The target was a DUF4180 domain-containing protein from Paenibacillaceae, possibly a single domain of a longer chain. Its site was a largely helical surface with adjoining loops, and the binder was a 118-residue nanobody.

Target sequence: MKYEFIEKDGVEYVAFLQGERELRTEQDASDLIGACFERGISRLLLHADALSEDFFRLRTGLAGAVMQKLVNYRIRTAVVVPEDRLVLGKAKEMLAELKFGNAFRSFSNEHEAAQWLARDGG

Starting nanobody: QVKLEESGGGLVQAGGSLRLSCAASGRTFSTYVMGWFRQTPGKERELVAAIGWSGGSTHYADSVKGRFTISRDNAKSTVYLQMNSLKPEDTAVYYCAAEDQNRGRRYWGPGTQVTVSS

A model of the two together, with the target as the first chain:
């Protein structure tokens, strides 16, 4: 899996953007956790274009399983869902149903996601 | 603050097993993400295994998957690395790490040498 290490506004995060492979399984989240822990980074940005359709389908349980794993490593995660994806009812419903408090939030653009990752560490 | 101390390293023949322990002293062991790293001379320290603060979520480097098992005992403030089917390539200094994600602090032990002879 391909991910990037980004430093912006004094804050480091791992970014999983569209690339070679989508996140399709809970095991793929383990790879992102490894990347985070190896560098001492506890902030993660996931772009919707890097997530499989199963992530946004509540029946699969994939999003919940992934987020539970990330929370167990105390990784705060921002999901970026561009406006053309936000009109999909399933994606909107999935985001509204995630109950991980301040550990998870969705945004329509990367800039706001990065700002949230920088501000809401406390 | 947390103080970490590794034990269980040593010399072992290829194919053999070792169990590393990392004892933590100080407050709140159960709130830390724990991991094992290793380092050979001239190379950067690499992640071997990690375990979440509740103990239910583990991660392994591809090179040790299926051979190494990380576990933790929060009552004893200890994390373990069971190393089976050891190879000469596993020879390194092994370091225990504790990550305080709330404070953004990482603590390291002094390391323990593992040497695997062919």
């Amino acid at each position: 899996m391909k991910y990037e290490f980004i430093e912006k506004d004094g804050v480091e995060y791992v970014a999983f953007l569209q690339g070679e492979r989508e996140l399709r399984t809970e095991q793929d989240a383990s790879d992102l956790i490894g990347a985070c822990f190896e560098r001492g980074i506890s902030r993660l940005l996931l772009h919707a274009d890097a997530l499989s359709e199963d992530f946004f389908r509540l029946r699969t349980g994939l999003a919940g399983a992934v987020m539970q794993k990330l929370v167990n490593y105390r990784i705060r995660t921002a999901v970026v869902v561009p406006e053309d994806r936000l009109v999909l009812g399933k994606a909107k419903e999935m985001l509204a149903e995630l109950k991980f408090g301040n550990a998870f939030r969705s945004f329509s653009n990367e800039h706001e996601a990065a700002q949230w990752l920088a501000r809401d560490g406390g | 603050q947390v103080k970490l101390e590794e034990s269980g390293g040593g010399l072992v023949q290829a194919g053999g097993s070792l169990r590393l322990s990392c004892a933590a002293s100080g407050r709140t062991f159960s709130t830390y993400v724990m991991g094992w790293f290793r380092q050979t001379p001239g190379k950067e320290r690499e992640l071997v295994a990690a375990i979440g603060w509740s103990g239910g979520s583990t991660h392994y480097a591809d090179s040790v998957k299926g051979r190494f098992t990380i576990s933790r005992d929060n009552a004893k403030s200890t994390v373990y690395l069971q190393m089976n089917s050891l190879k000469p390539e596993d020879t390194a200094v092994y370091y225990c790490a504790a990550e305080d994600q709330n404070r953004g602090r990482r603590y390291w032990g002094p390391g323990t040498q593992v040497t695997v002879s062919s």

Residues were numbered sequentially along each chain, without an antibody numbering scheme. The site centred on target F37 and Y73, flanked by S30, G34, E38, N72 and the loop residue R74. All structures and binding effects came from computation, and none was measured. Each design was built from, and compared with, the best one so far, called the reference.

The first design swapped W to T at position 53, in CDR2. Relative to the starting nanobody, predicted affinity was sharply lowered. Binder W53 had packed against target N72 and R74 and hydrogen-bonded to the backbones of V71 and N72. The variant could not be placed reliably on the target, so what became of those contacts was unknown, and the swap was dropped.

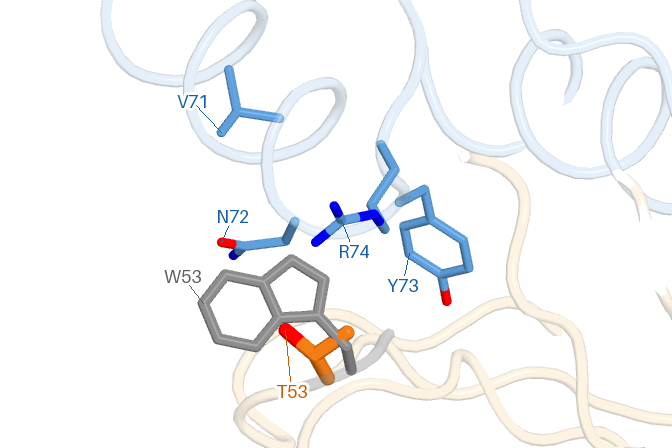
W to T at position 53 beside target V71, N72, Y73 and R74, with the old side chain gray, the new one orange and target residues blue. In every panel, a dashed line is a polar contact in that particular model; the text goes by what most predictions agree on, which may be fewer bonds.

With I to F at position 51, also in CDR2, modelled engagement with the target faded greatly. Binder I51 had only grazed target Y73, and the variant yielded no dependable pose. This position usually faces the nanobody core, so a bulky ring may have disturbed the support for CDR2.

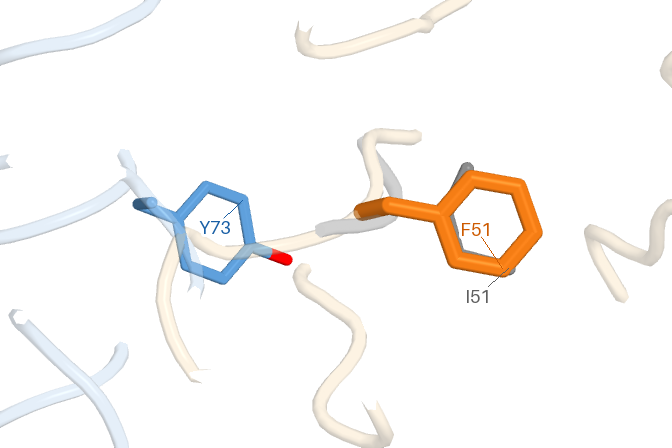
I to F at position 51 near target Y73, with the variant laid onto the earlier pose.

When A to D at position 50 was made, recognition of the target was predicted to deteriorate. This CDR2 alanine had rested on target F37, with its backbone hydrogen-bonded to Y73. No trustworthy complex emerged, but a carboxylate between two aromatic rings would probably have lost its water without gaining a charged partner.

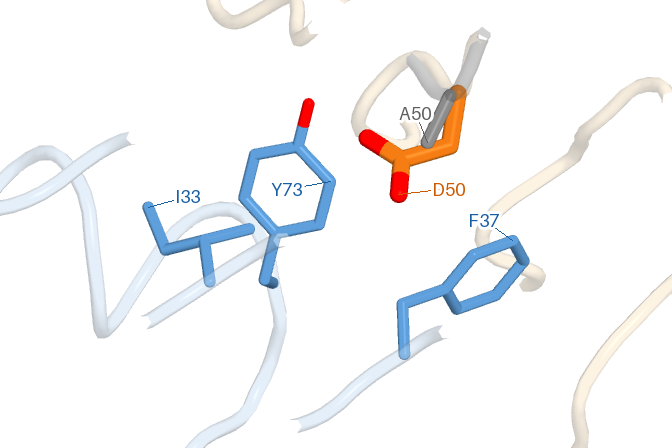
A to D at position 50, laid onto the earlier pose beside target I33, F37 and Y73.

Once M to L at position 34 and W to V at position 53 were both in the sequence, computed affinity was higher, and this design became the reference. In CDR1, L34 brushed target F37 as lightly as methionine had. V53 gave up the hydrogen bonds from its side chain but kept the backbone-to-backbone bond with target N72 and the packing on N72 and R74. Binder V33 gained contact with R74, while binder E99 eased away from target F37. Neither swap could be credited alone, although tryptophan was evidently dispensable. The contacts did not explain why valine fared so differently here from the similarly shaped threonine.

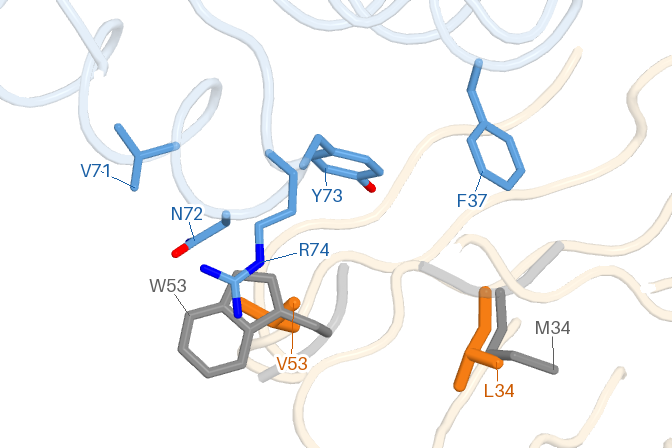
W to V at position 53 and M to L at position 34, with target F37, V71, N72, Y73 and R74.

The next design carried L to A at position 34. Against the new reference, predicted affinity was lowered. Both residues made only marginal contact with target F37. Binder N102 gained a hydrogen bond to target R74, but framework L47 lost its backbone bond to target E38. Since position 34 normally points inward, alanine may have left a cavity beneath CDR1.

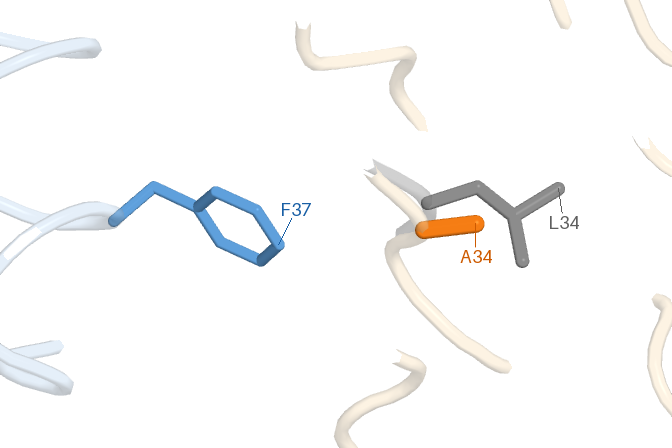
L to A at position 34 near target F37.

With V to E at position 53 and E to S at position 99, modelled engagement remained steady, and neither swap was kept. E53 formed a salt bridge with target R74 and retained the backbone bond to N72, but no longer packed on N72. In CDR3, S99 settled against target F37, which glutamate had scarcely reached. Binder Q101 gained a hydrogen bond to the target Y73 backbone, and binder V33 lost contact with R74. The gains and losses may have cancelled.

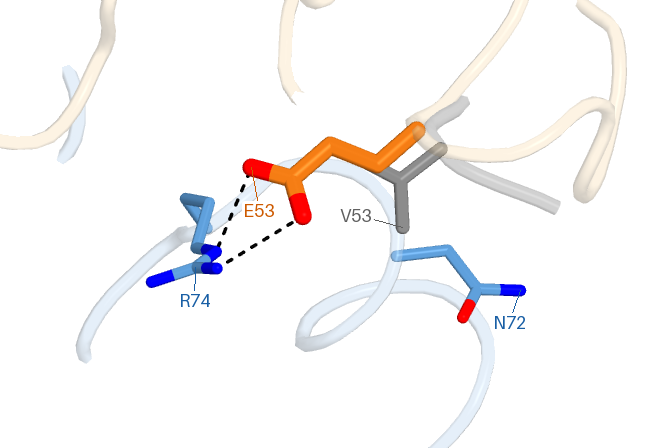
V to E at position 53 beside target N72 and R74.

When G to T at position 35 was introduced, recognition was predicted to deteriorate severely. The glycine, at the end of CDR1, had lain just within reach of target F37, and the variant had no reliable placement. A branched side chain may have crowded the space that accommodated this ring.

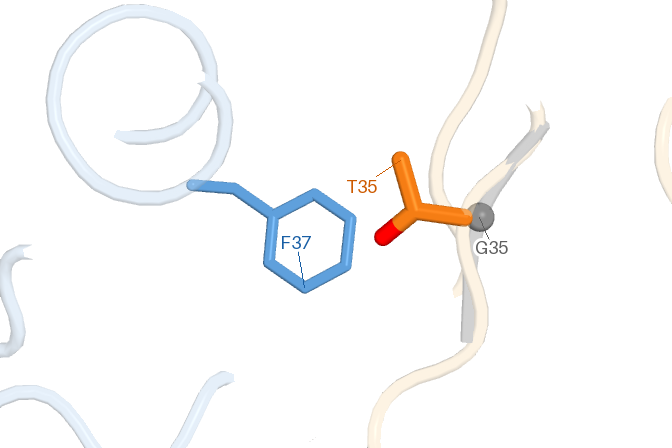
G to T at position 35, laid onto the earlier pose near target F37.

Once S to D at position 57 was in place, computed affinity was higher, and the swap was carried forward. This CDR2 serine had packed on target N72 and Y73, with a backbone hydrogen bond to Y73. Aspartate preserved those contacts and added a salt bridge with target K69 and a hydrogen bond to N72. The likely benefit was that a short acidic side chain recruited a nearby lysine without displacing anything.

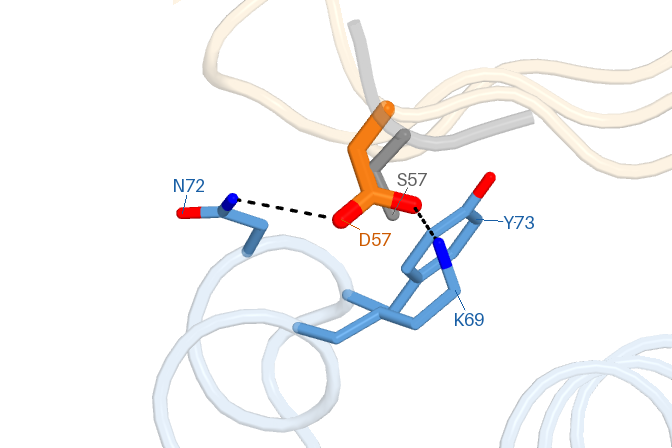
S to D at position 57 with target K69, N72 and Y73.

A further design swapped T to E at position 31, in CDR1. Predicted affinity was neither raised nor lowered, and threonine stayed. Its backbone had hydrogen-bonded to target R74 in the starting complex, but in the reference it only skimmed that residue. Glutamate did the same and formed no salt bridge.

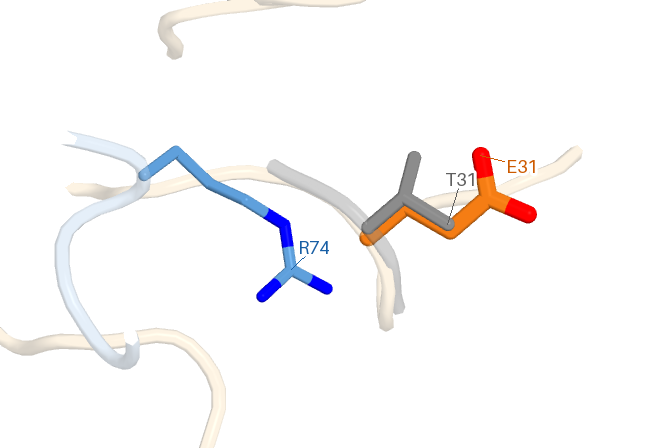
T to E at position 31 near target R74.

In the variant with V to R at position 33, modelled engagement faded. This CDR1 valine had packed on target F37, Y73 and R74, whereas arginine kept only the first two and the pose shifted. Binder D57 and H59 gained hydrogen bonds to target Y73 and D31, respectively, but binder L47 and A50 lost their backbone bonds to E38 and Y73, and L47 left target G34. Arginine was probably too long for this spot, and its charge may have been unwelcome near R74.

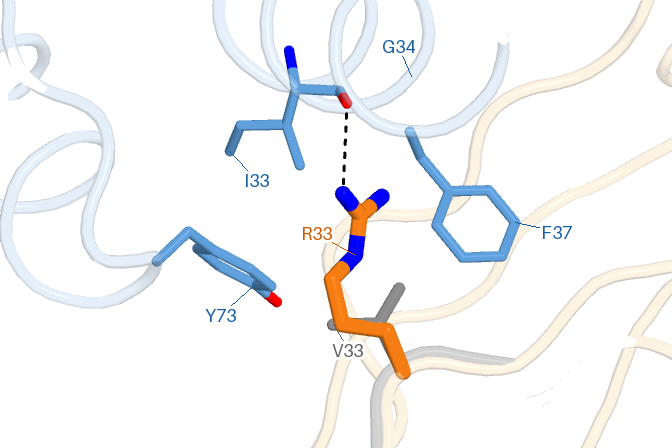
V to R at position 33 with target I33, G34, F37 and Y73, the earlier binder laid onto the new pose.

When G to D at position 52 was made, recognition was predicted to continue essentially unaltered, and the reference stood. Aspartate packed on target N72 and Y73, which the CDR2 glycine had hardly contacted. However, binder D57 traded its contacts with N72 for a hydrogen bond to Y73, and binder A50 lost its backbone bond to Y73. The swap seemed to redistribute contacts more than add to them.

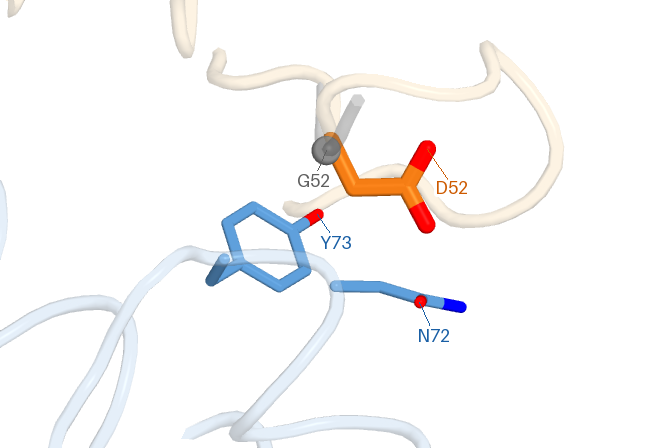
G to D at position 52 beside target N72 and Y73.

Once Q to S at position 101 was in CDR3, computed affinity was higher, and this design became the reference. Both glutamine and serine packed on target R74, so the contacts left the gain unexplained. One possibility was that the shorter side chain gave up less freedom of motion on binding.

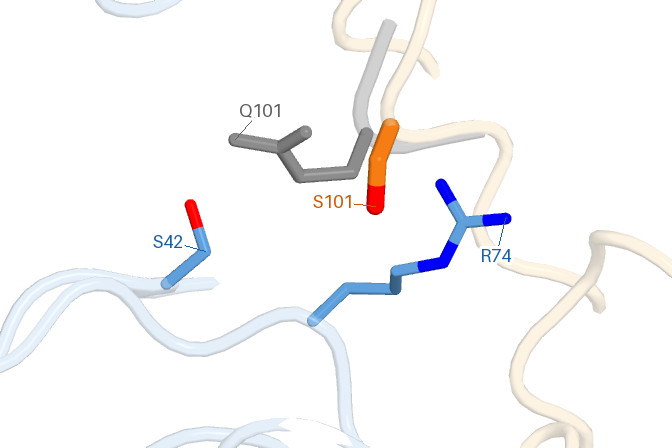
Q to S at position 101 with target S42 and R74.

Another design carried E to N at position 99. Predicted affinity stayed about level, and the swap was not retained. Glutamate had made glancing contact with target F37 and G40, while asparagine packed on F37, as serine had earlier. Neither the charge nor closer packing appeared to matter much at this CDR3 position.

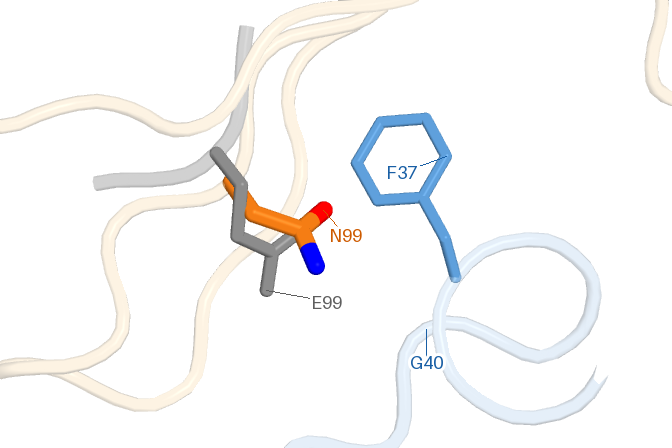
E to N at position 99 near target F37 and G40.

With A to D at position 50 and D to W at position 57, modelled engagement fell steeply, and no convincing pose remained. The pair put a charge where alanine had met target F37 and removed the acid that paired with target K69. Aspartate at position 50 had already been unfavorable alone, so the share due to tryptophan could not be determined.

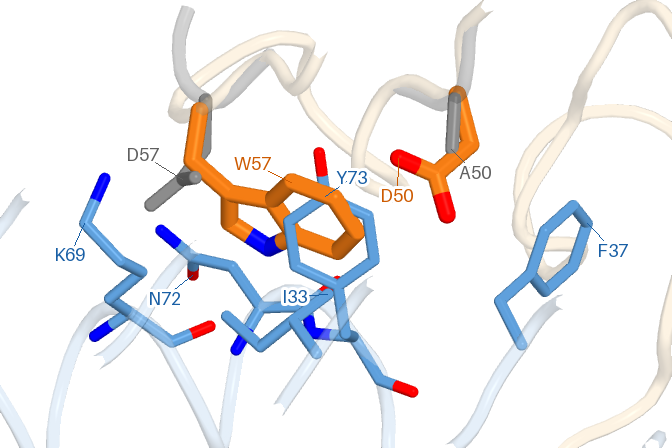
D to W at position 57 and A to D at position 50, laid onto the earlier pose with target I33, F37, K69, N72 and Y73.

When V to I at position 33 was introduced, recognition was predicted to deteriorate. Isoleucine packed on the same target residues as valine, F37, Y73 and R74, but binder H59 lost a backbone hydrogen bond to Y73. Taken with the arginine result, this suggested a snug space in which even one extra carbon could unsettle neighboring contacts.

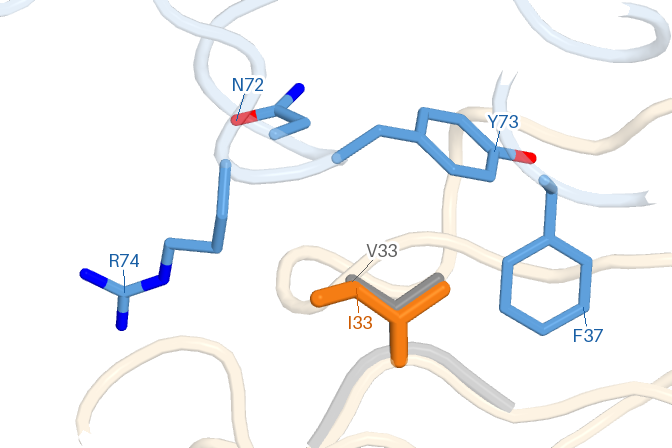
V to I at position 33 with target F37, N72, Y73 and R74.

Once D to A at position 57 and H to G at position 59 were in CDR2, computed affinity was far lower. Binder D57 had supplied the salt bridge to target K69, while H59 had hydrogen-bonded to both the side chain and backbone of target S30 and packed on G34. The variant could not be docked with confidence. Losing two polar anchors was a plausible cause, though their separate contributions were unresolved.

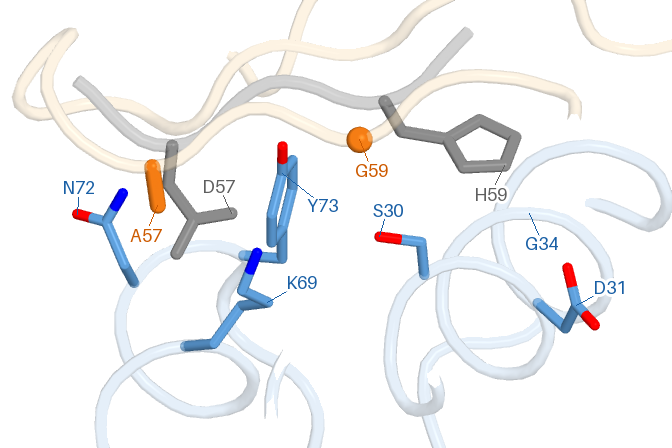
D to A at position 57 and H to G at position 59, with target S30, D31, G34, K69, N72 and Y73.

The next design swapped T to D at position 31. Predicted affinity showed no clear change, and threonine was kept. Like glutamate, aspartate stayed at the fringe of target R74, suggesting that an acid here was poorly placed to pair with it.

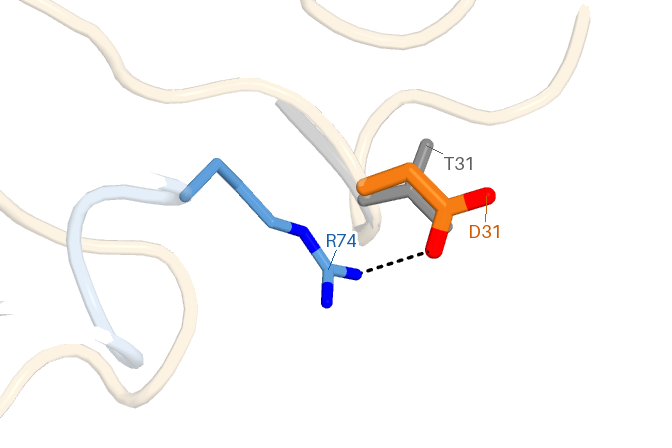
T to D at position 31 near target R74.

With S to H at position 101 and R to D at position 106, modelled engagement faded greatly, leaving no credible pose. In CDR3, S101 had packed on target R74, while R106 had lain against target F37 and hydrogen-bonded to its backbone. Aspartate lacked arginine's reach and could not donate that bond, and histidine may have crowded R74, but the two effects were not separated.

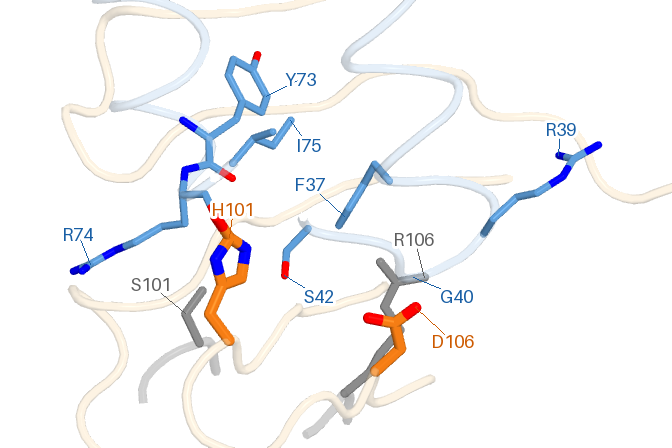
S to H at position 101 and R to D at position 106, laid onto the earlier pose with target F37, R39, G40, S42, Y73, R74 and I75.

The best design overall combined M to L at position 34, W to V at position 53, S to D at position 57 and Q to S at position 101. Its predicted binding was far better than that of the starting nanobody, and its modelled interface was of moderate confidence.

Final nanobody: QVKLEESGGGLVQAGGSLRLSCAASGRTFSTYVLGWFRQTPGKERELVAAIGVSGGDTHYADSVKGRFTISRDNAKSTVYLQMNSLKPEDTAVYYCAAEDSNRGRRYWGPGTQVTVSS

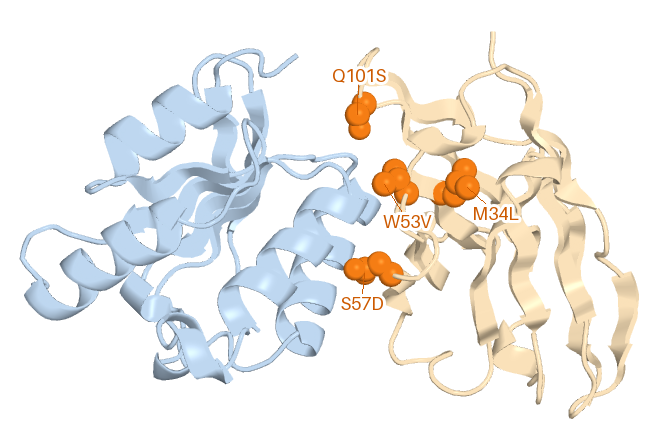
The final complex, with the target pale blue, the binder pale orange and side chains that differ from the start as orange spheres.

Overall, the predictions favored compact, nonpolar binder residues around target F37 and Y73, namely V33, A50 and side-chain-free G35, with framework F37 and L47 covering target F37 and E38. Around this centre, they favored an aspartate at position 57 for target K69, a small serine at position 101 by R74, and the pairing of L34 with V53. Binder S54, H59 and R106 supplied hydrogen bonds to target N72, S30 and the F37 backbone, although none was varied alone. Positions 31, 52 and 99 tolerated the swaps tried without benefit, and acids placed near R74 brought no net gain. The predictions disfavored added bulk at positions 33, 35 and 51, an acid at 50, alanine at 34, threonine at 53, and the paired swaps that removed D57, H59 or R106.